# Substitutions in a minibinder against Gem-associated protein 7

A tyrosine on a helix of Caenorhabditis Gem-associated protein 7 marked the site studied here, forming an aromatic patch with a nearby phenylalanine beside an open strand edge. All structures, and every gain, loss or neutral effect described, were computed rather than measured.

Target sequence: MSSSNEQEEQNRRAVLRARYLSFLQKAANKPATVEMCEKTKVTATIKAFQLSSDHVIVENLSTPIGVLDRAVLRSSDIVKINLENNNS

Starting 72-residue minibinder: SNPGNLYIYLPKDDKIEELRDRLAEVAKKDPKEGEKVAKELADAVAKKAGSKEDRKEAEQYAKSLLDFYINN

Folding the sequences together gives this model.
């Protein structure tokens, strides 16, 4: 009984987390503007959100000093992401 | 299709996480309650942001999440 209730709550939290990650993945493979801490804005194509490890994998990261083909951003450094949802 | 901009709010906040969880639980089975929770979510995100432009982004974020949970 007690372990069943604890398992049910763990399952609930896991399902909710997975559903939210599925929402976040709708942003994948689209050009995005990423606002970092300190109001720094960069553009990139988001490939994956690995929030349990505090990582966001991106490609074509365009910064004022250059373009990186692939980069790993720390999600704690990101304030918000804006996507122009123009794809079909 | 060309839907509007999608804004995603990433900073951690206990109240915002609570509202996201509740939205996921109610959106499909009680869409009217889902709309109320989405408004609360938008208000919570906007309050943390503090500007009029950030409120529009907060509303777009909450609406997009509501629509996603209704359809998935």
């Amino acid at each position: 009984m007690s372990s069943s209730n604890e398992q049910e709550e763990q399952n609930r939290r896991a399902v909710l987390r997975a559903r939210y990650l599925s929402f976040l993945q709708k942003a994948a493979n689209k050009p995005a503007t990423v606002e970092m801490c300190e109001k720094t804005k960069v553009t990139a194509t988001i490939k994956a959100f690995q929030l349990s490890s505090d990582h966001v994998i991106v490609e074509n990261l365009s910064t004022p000093i250059g373009v990186l083909d692939r980069a790993v951003l720390r999600s704690s450094d990101i304030v918000k992401i804006n996507l122009e949802n123009n794809n079909s | 299709s060309n839907p509007g901009n999608l804004y995603i709010y990433l900073p951690k906040d206990d109240k915002i996480e609570e509202l996201r969880d509740r939205l996921a639980e109610v959106a499909k089975k009680d869409p009217k309650e889902g709309e109320k929770v989405a408004k609360e979510l938008a208000d919570a995100v906007a309050k943390k942001a503090g500007s009029k432009e950030d409120r529009k982004e907060a509303e777009q974020y909450a609406k997009s999440l509501l629509d996603f949970y209704i359809n998935n």

The binder's first strand and the loop after it paired with the target backbone at Val79, Ile81 and Leu83. Its first helix lay against target Arg12, Leu16, Arg19 and Tyr20, while its third helix covered target Phe23 and formed salt bridges with target Lys80. Each trial applied substitutions to the best design so far, called the parent. Below, residues belong to the binder unless assigned to the target.

Trial 1. In simulations of the complex, the E25D/L65Y variant was predicted to bind far less favorably than the parent. In the first helix, Glu25 had formed a salt bridge with target Arg12, while Leu65 in the third had rested on target Tyr20 and Phe23. The variant could not be placed reliably. Aspartate may have fallen short of the arginine, or tyrosine may have crowded the aromatic patch.

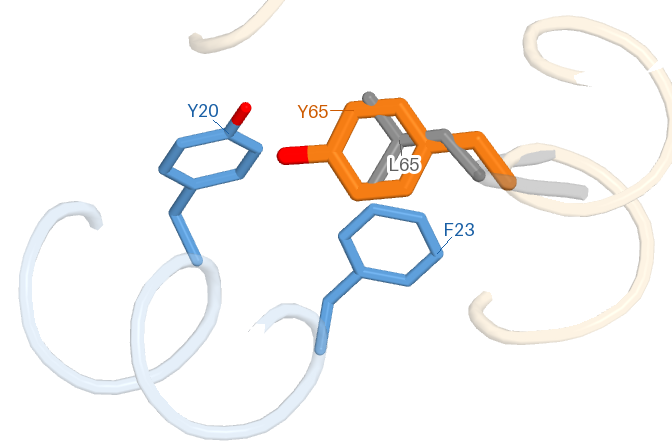
L65Y beside target Tyr20 and Phe23, with the old side chain in gray, the new one in orange and target residues in blue. The close-ups each come from a single predicted structure, whose polar contacts are dashed; the description keeps to bonds found in a majority of the models.

Trial 2. P3S/S51G was predicted to favor complex formation, and the variant became the parent. Pro3 had only grazed target Asn85, and neither new loop residue held a steady contact. Elsewhere, Tyr9 gained packing on target Lys80 and Leu10 on target Leu24. More flexible loops may have let the strand settle against the target.

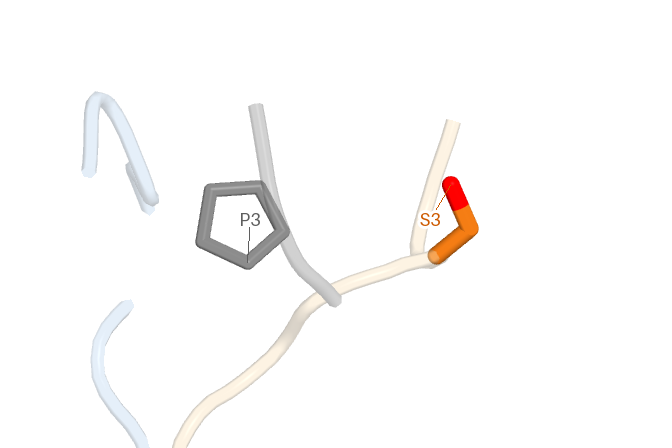
P3S, with no target residue near enough to be drawn.

Trial 3. The G4S/R20E/F68I variant, modelled with the target, appeared to be a much weaker binder and had no dependable pose. Arg20 had both packed against and hydrogen-bonded to target Tyr20, Phe68 had covered target Ser22 and Phe23, and Gly4 had brushed target Asn86. Charge reversal, loss of the ring and a less flexible loop were all plausible causes.

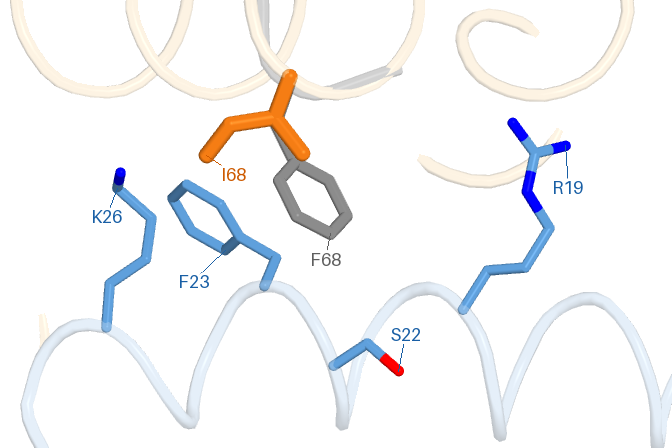
F68I with target Arg19, Ser22, Phe23 and Lys26.

Trial 4. Simulated with the target, R20M/Y61I was computed to bind far less favorably than the parent, and its placement was uncertain. Arg20 and Tyr61 had hydrogen-bonded to target Tyr20 from different helices, with Tyr61 also touching target Phe23. Neither nonpolar replacement was suited to such bonds, which may have left the target hydroxyl without a partner.

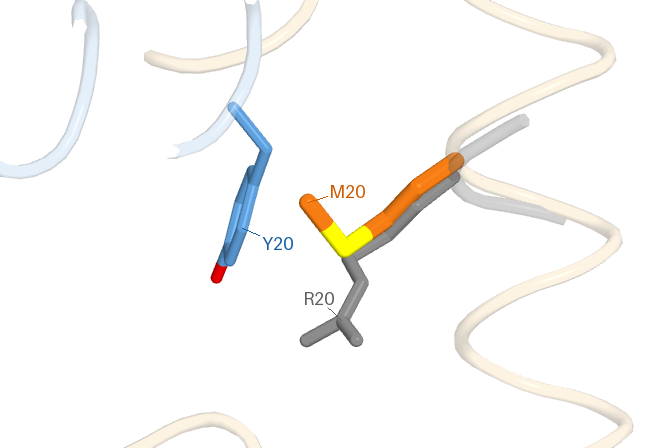
R20M next to target Tyr20.

Trial 5. L6Y/F68Q/Y69E was expected to disfavor complex formation strongly, and no reliable complex emerged. Strand residue Leu6 had lain against target Lys26 and Leu83, where tyrosine may have been too bulky. The other substitutions put polar side chains in place of the rings that had covered target Arg19, Ser22 and Phe23.

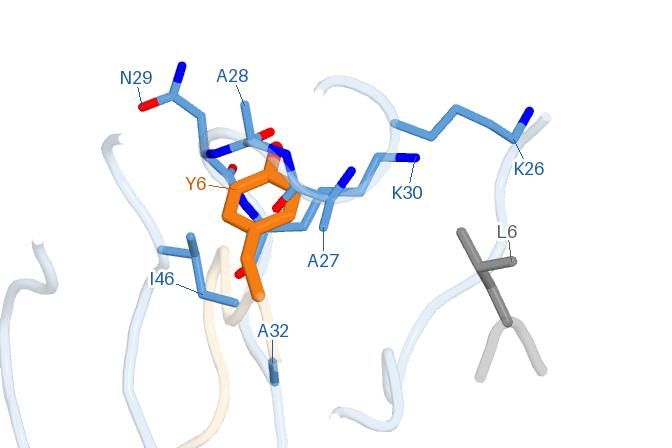
L6Y with nearby target residues, including Lys26, Ala27 and Ile46.

Trial 6. The modelled N5K/Y69L variant seemed a weaker binder than the parent. Lys5 traded the asparagine's hydrogen bond to target Asn82 for a salt bridge with target Glu84. Leu69 stayed against target Arg19 and added a backbone hydrogen bond to it. Lys12 also paired with target Asp54, while Arg20 lost its bond to target Tyr20. The new salt bridges, often worth little at a solvated surface, apparently did not offset the losses.

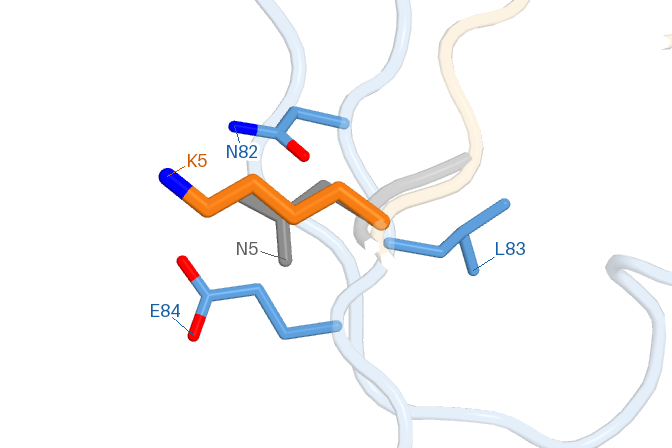
N5K beside target Asn82, Leu83 and Glu84.

Trial 7. In simulations, G4S/Y69T was predicted to bind far less favorably than the parent, without a well-defined pose. Threonine, short and branched, suits helices poorly and may not have reached target Arg19 as Tyr69 had. However, G4S was also present in trial 3, so losing the loop glycine could have contributed to both results.

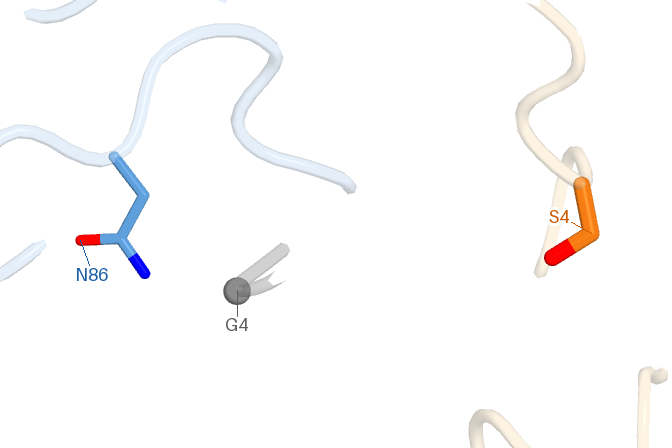
G4S near target Asn86.

Trial 8. S64D/Y69F was predicted to leave complex formation about unchanged and was not carried forward. Asp64 met target Phe23 as serine had, and Phe69 kept the packing on target Arg19 while adding a backbone hydrogen bond. The Tyr69 hydroxyl thus seemed dispensable. Arg20 again lost its bond to target Tyr20, suggesting that this loss alone did not explain trial 6.

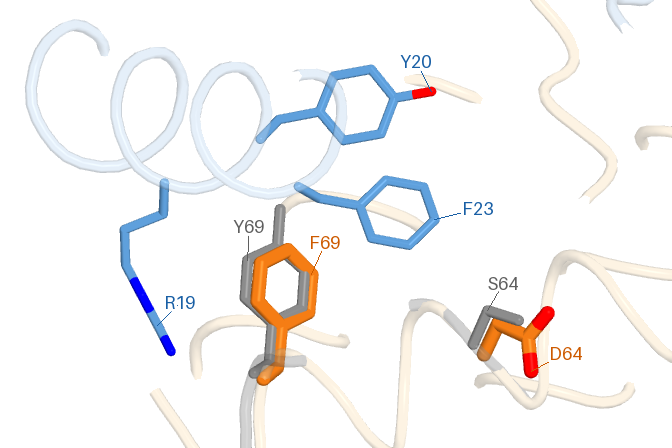
S64D/Y69F with target Arg19, Tyr20 and Phe23.

Trial 9. Modelled in complex, I8V/A24R appeared a much weaker binder and could not be positioned with confidence. Ile8 had reached from the paired strand to target Leu24, and the Ala24 backbone had hydrogen-bonded to target Arg19. Valine may have left a gap, or the large new arginine may have crowded and repelled the target's.

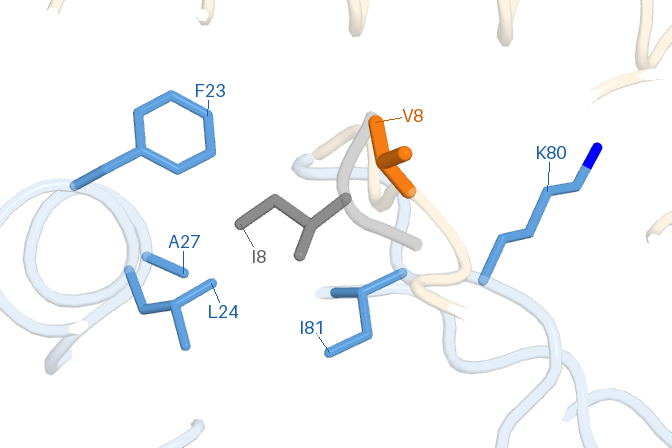
I8V among target Phe23, Leu24, Ala27, Lys80 and Ile81.

Trial 10. The simulated Y7F/F68V/Y69F variant was expected to bind far less favorably than the parent and gave no trustworthy pose. Tyr7, which had lain on target Asn82, lost only its hydroxyl, and Y69F had been tolerated in trial 8. Removing the Phe68 ring from target Ser22 and Phe23 was the likeliest cause, although it was not tested alone.

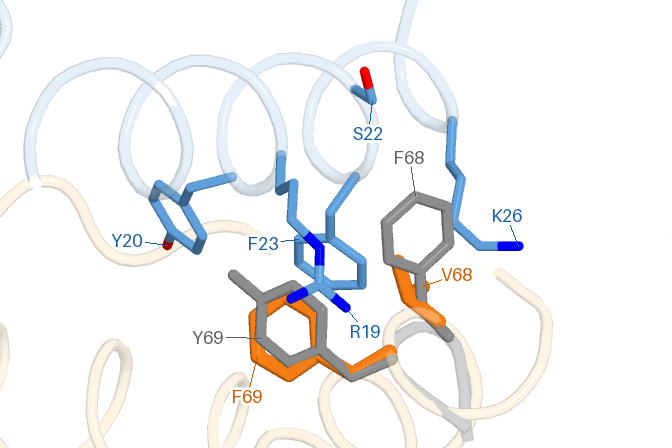
F68V/Y69F facing target Arg19, Tyr20, Ser22, Phe23 and Lys26.

Trial 11. L6W/Y9D was computed to disfavor complex formation strongly, leaving the binder's position unresolved. Like tyrosine earlier, tryptophan may have overfilled the Leu6 site by target Lys26 and Leu83. Aspartate, a poor strand former, also removed the ring that had rested on target Lys80, even though its charge was complementary.

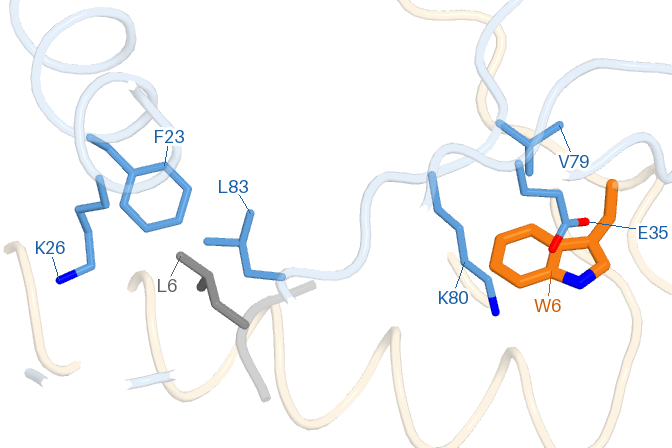
L6W with surrounding target residues, including Phe23, Lys26 and Leu83.

Trial 12. The K12H/E17D/S64D variant, modelled with the target, seemed a stronger binder and became the parent. Lys12 had made no lasting contact, whereas His12 packed against target Ser75 and Ser76 and hydrogen-bonded to the backbone of the former. Nearby, Ile8 shifted from target Leu24 to Ala27, and Pro11 from target Val79 to Leu51. Asp17 had no steady contact and Asp64 only skimmed target Phe23, so the histidine offered a plausible, though unisolated, explanation.

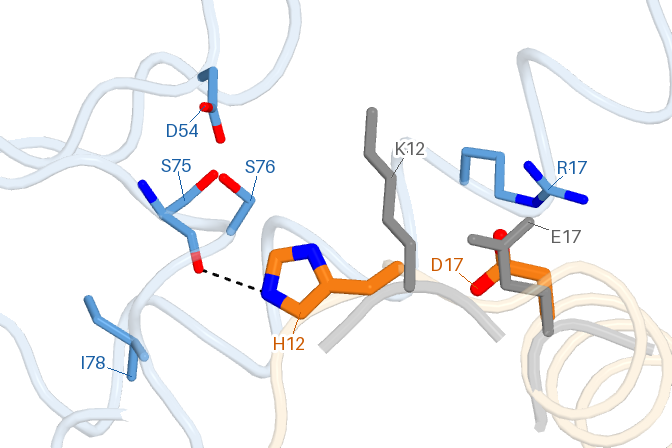
K12H/E17D with target Arg17, Asp54, Ser75, Ser76 and Ile78.

Trial 13. In simulations of the complex, R20I/K56E was computed to bind far less favorably than the parent, with no reliable placement. Lys56 had not engaged the target, whereas Arg20 had lain along target Tyr20 and bonded to it. Isoleucine lacked the reach and polar tip for that role, which probably contributed.

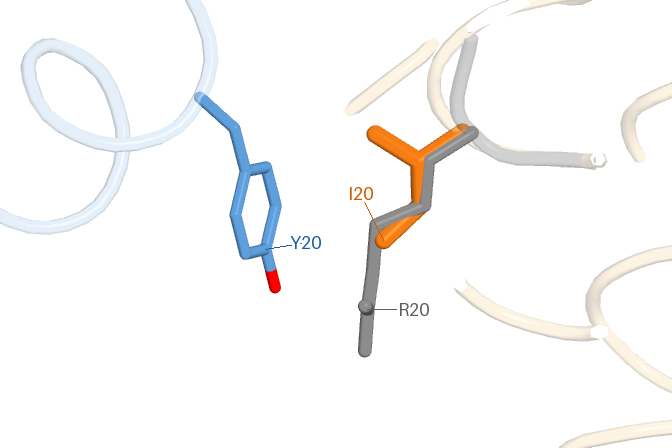
R20I beside target Tyr20.

Trial 14. R20I/P31K was predicted to disfavor complex formation strongly, and the pose was again uncertain. Pro31, in the second helix, had held no target contact. Similar outcomes with different accompanying substitutions pointed to the shared loss of Arg20 from target Tyr20, consistent with trials 3 and 4.

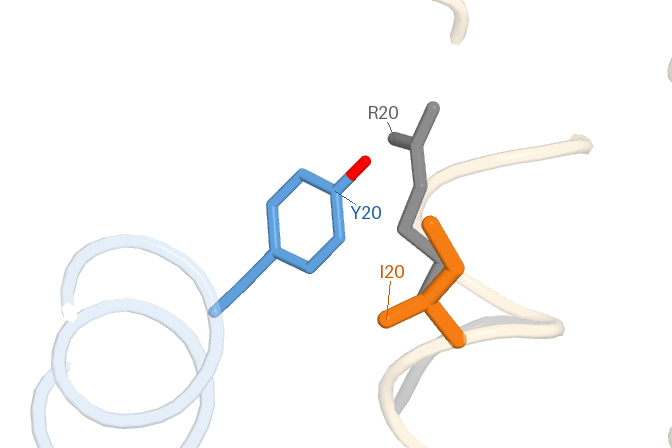
R20I and the neighboring target Tyr20.

Trial 15. The modelled P11I/D14P variant appeared a stronger binder and became the parent. Pro11 had touched target Leu51, whereas Ile11 made hydrophobic contact with target Val79. Leu10 left target Phe49 and Ser75 and regained its backbone hydrogen bond with target Val79, and Ile8 returned to target Leu24. Pro14 had no steady contact but may have stabilized the start of the first helix.

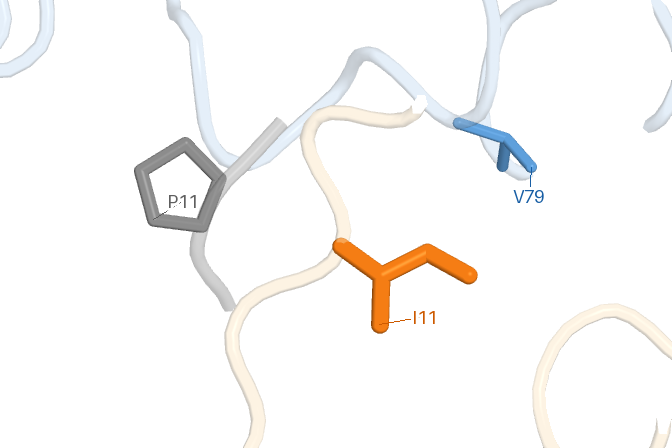
P11I next to target Val79.

Trial 16. Simulated with the target, G4N/I11F/D64M was predicted to bind less favorably than the parent. Asn4 made glancing contact with target Leu83 and Asn85, which glycine had not. Phe11 and Met64 kept their predecessors' partners, target Val79 and Phe23 respectively, but Ile8 lost its packing on target Phe23. The larger side chains may have displaced the strand, though the contacts did not identify which was responsible.

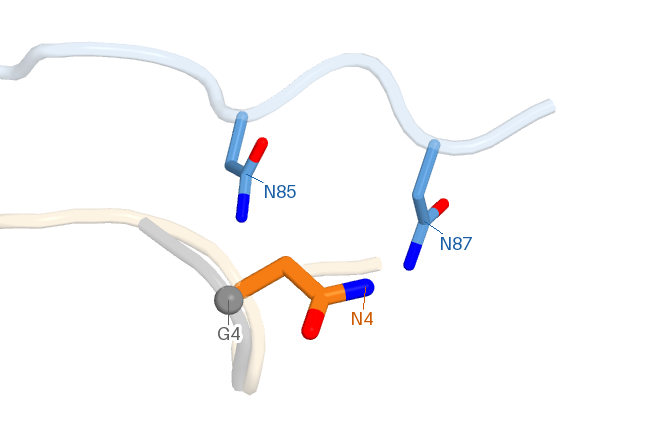
G4N near target Asn85 and Asn87.

Trial 17. Y9I/G51S was expected to disfavor complex formation. Ile9 kept the backbone hydrogen bond to target Tyr20 and the packing on target Lys80, but lacked the tyrosine's contact with target Val79. Ser51 lost the glycine's faint contact with target Lys39. Glu57 gained packing on target Lys80, while Ile8 left target Phe23 and His12 left target Ser76. Either the missing ring or the partial reversal of trial 2 could have been responsible.

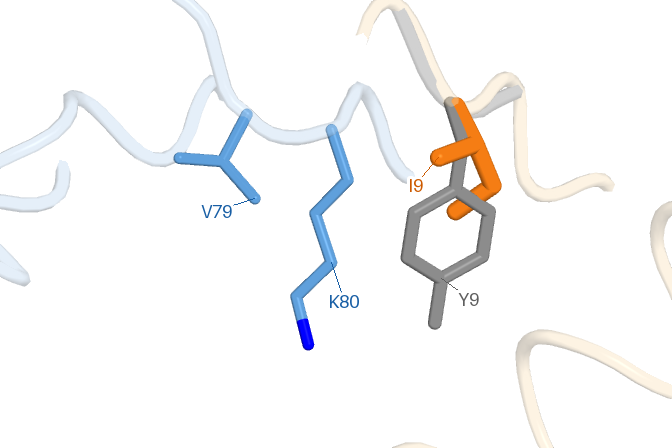
Y9I beside target Val79 and Lys80.

The best design came from trial 15. It carried P3S/P11I/K12H/D14P/E17D/S51G/S64D and was predicted to bind far more favorably than the starting design.

Final sequence: SNSGNLYIYLIHDPKIDELRDRLAEVAKKDPKEGEKVAKELADAVAKKAGGKEDRKEAEQYAKDLLDFYINN

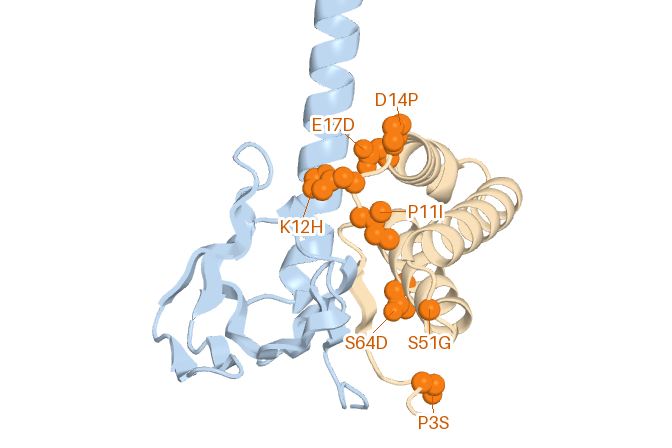
The whole final complex, with the target in pale blue, the binder in pale orange and side chains that differ from the start as orange spheres.

Overall, the predictions favored a binder that paired its backbone with target Val79, Ile81 and Leu83, using medium-sized aliphatic residues at Leu6, Ile8 and Leu10 and a ring at Tyr9. Against the target helix, they favored Arg20 and Tyr61 as polar partners for target Tyr20, Leu65 and Phe68 over target Phe23, and an aromatic residue at position 69 on target Arg19. Acidic Glu25 met target Arg12, while Asp54 and Glu57 met target Lys80.

The predicted gains left this core intact and came with changes around it, including isoleucine at 11, histidine at 12 and glycine at 51. The predictions disfavored variants that replaced Arg20, put large rings at 6 or 65, removed rings at 9, 61, 68 or 69, shortened Ile8 or Glu25, or enlarged Gly4 or Ala24. Because every trial combined substitutions, these preferences at single positions remained inferences.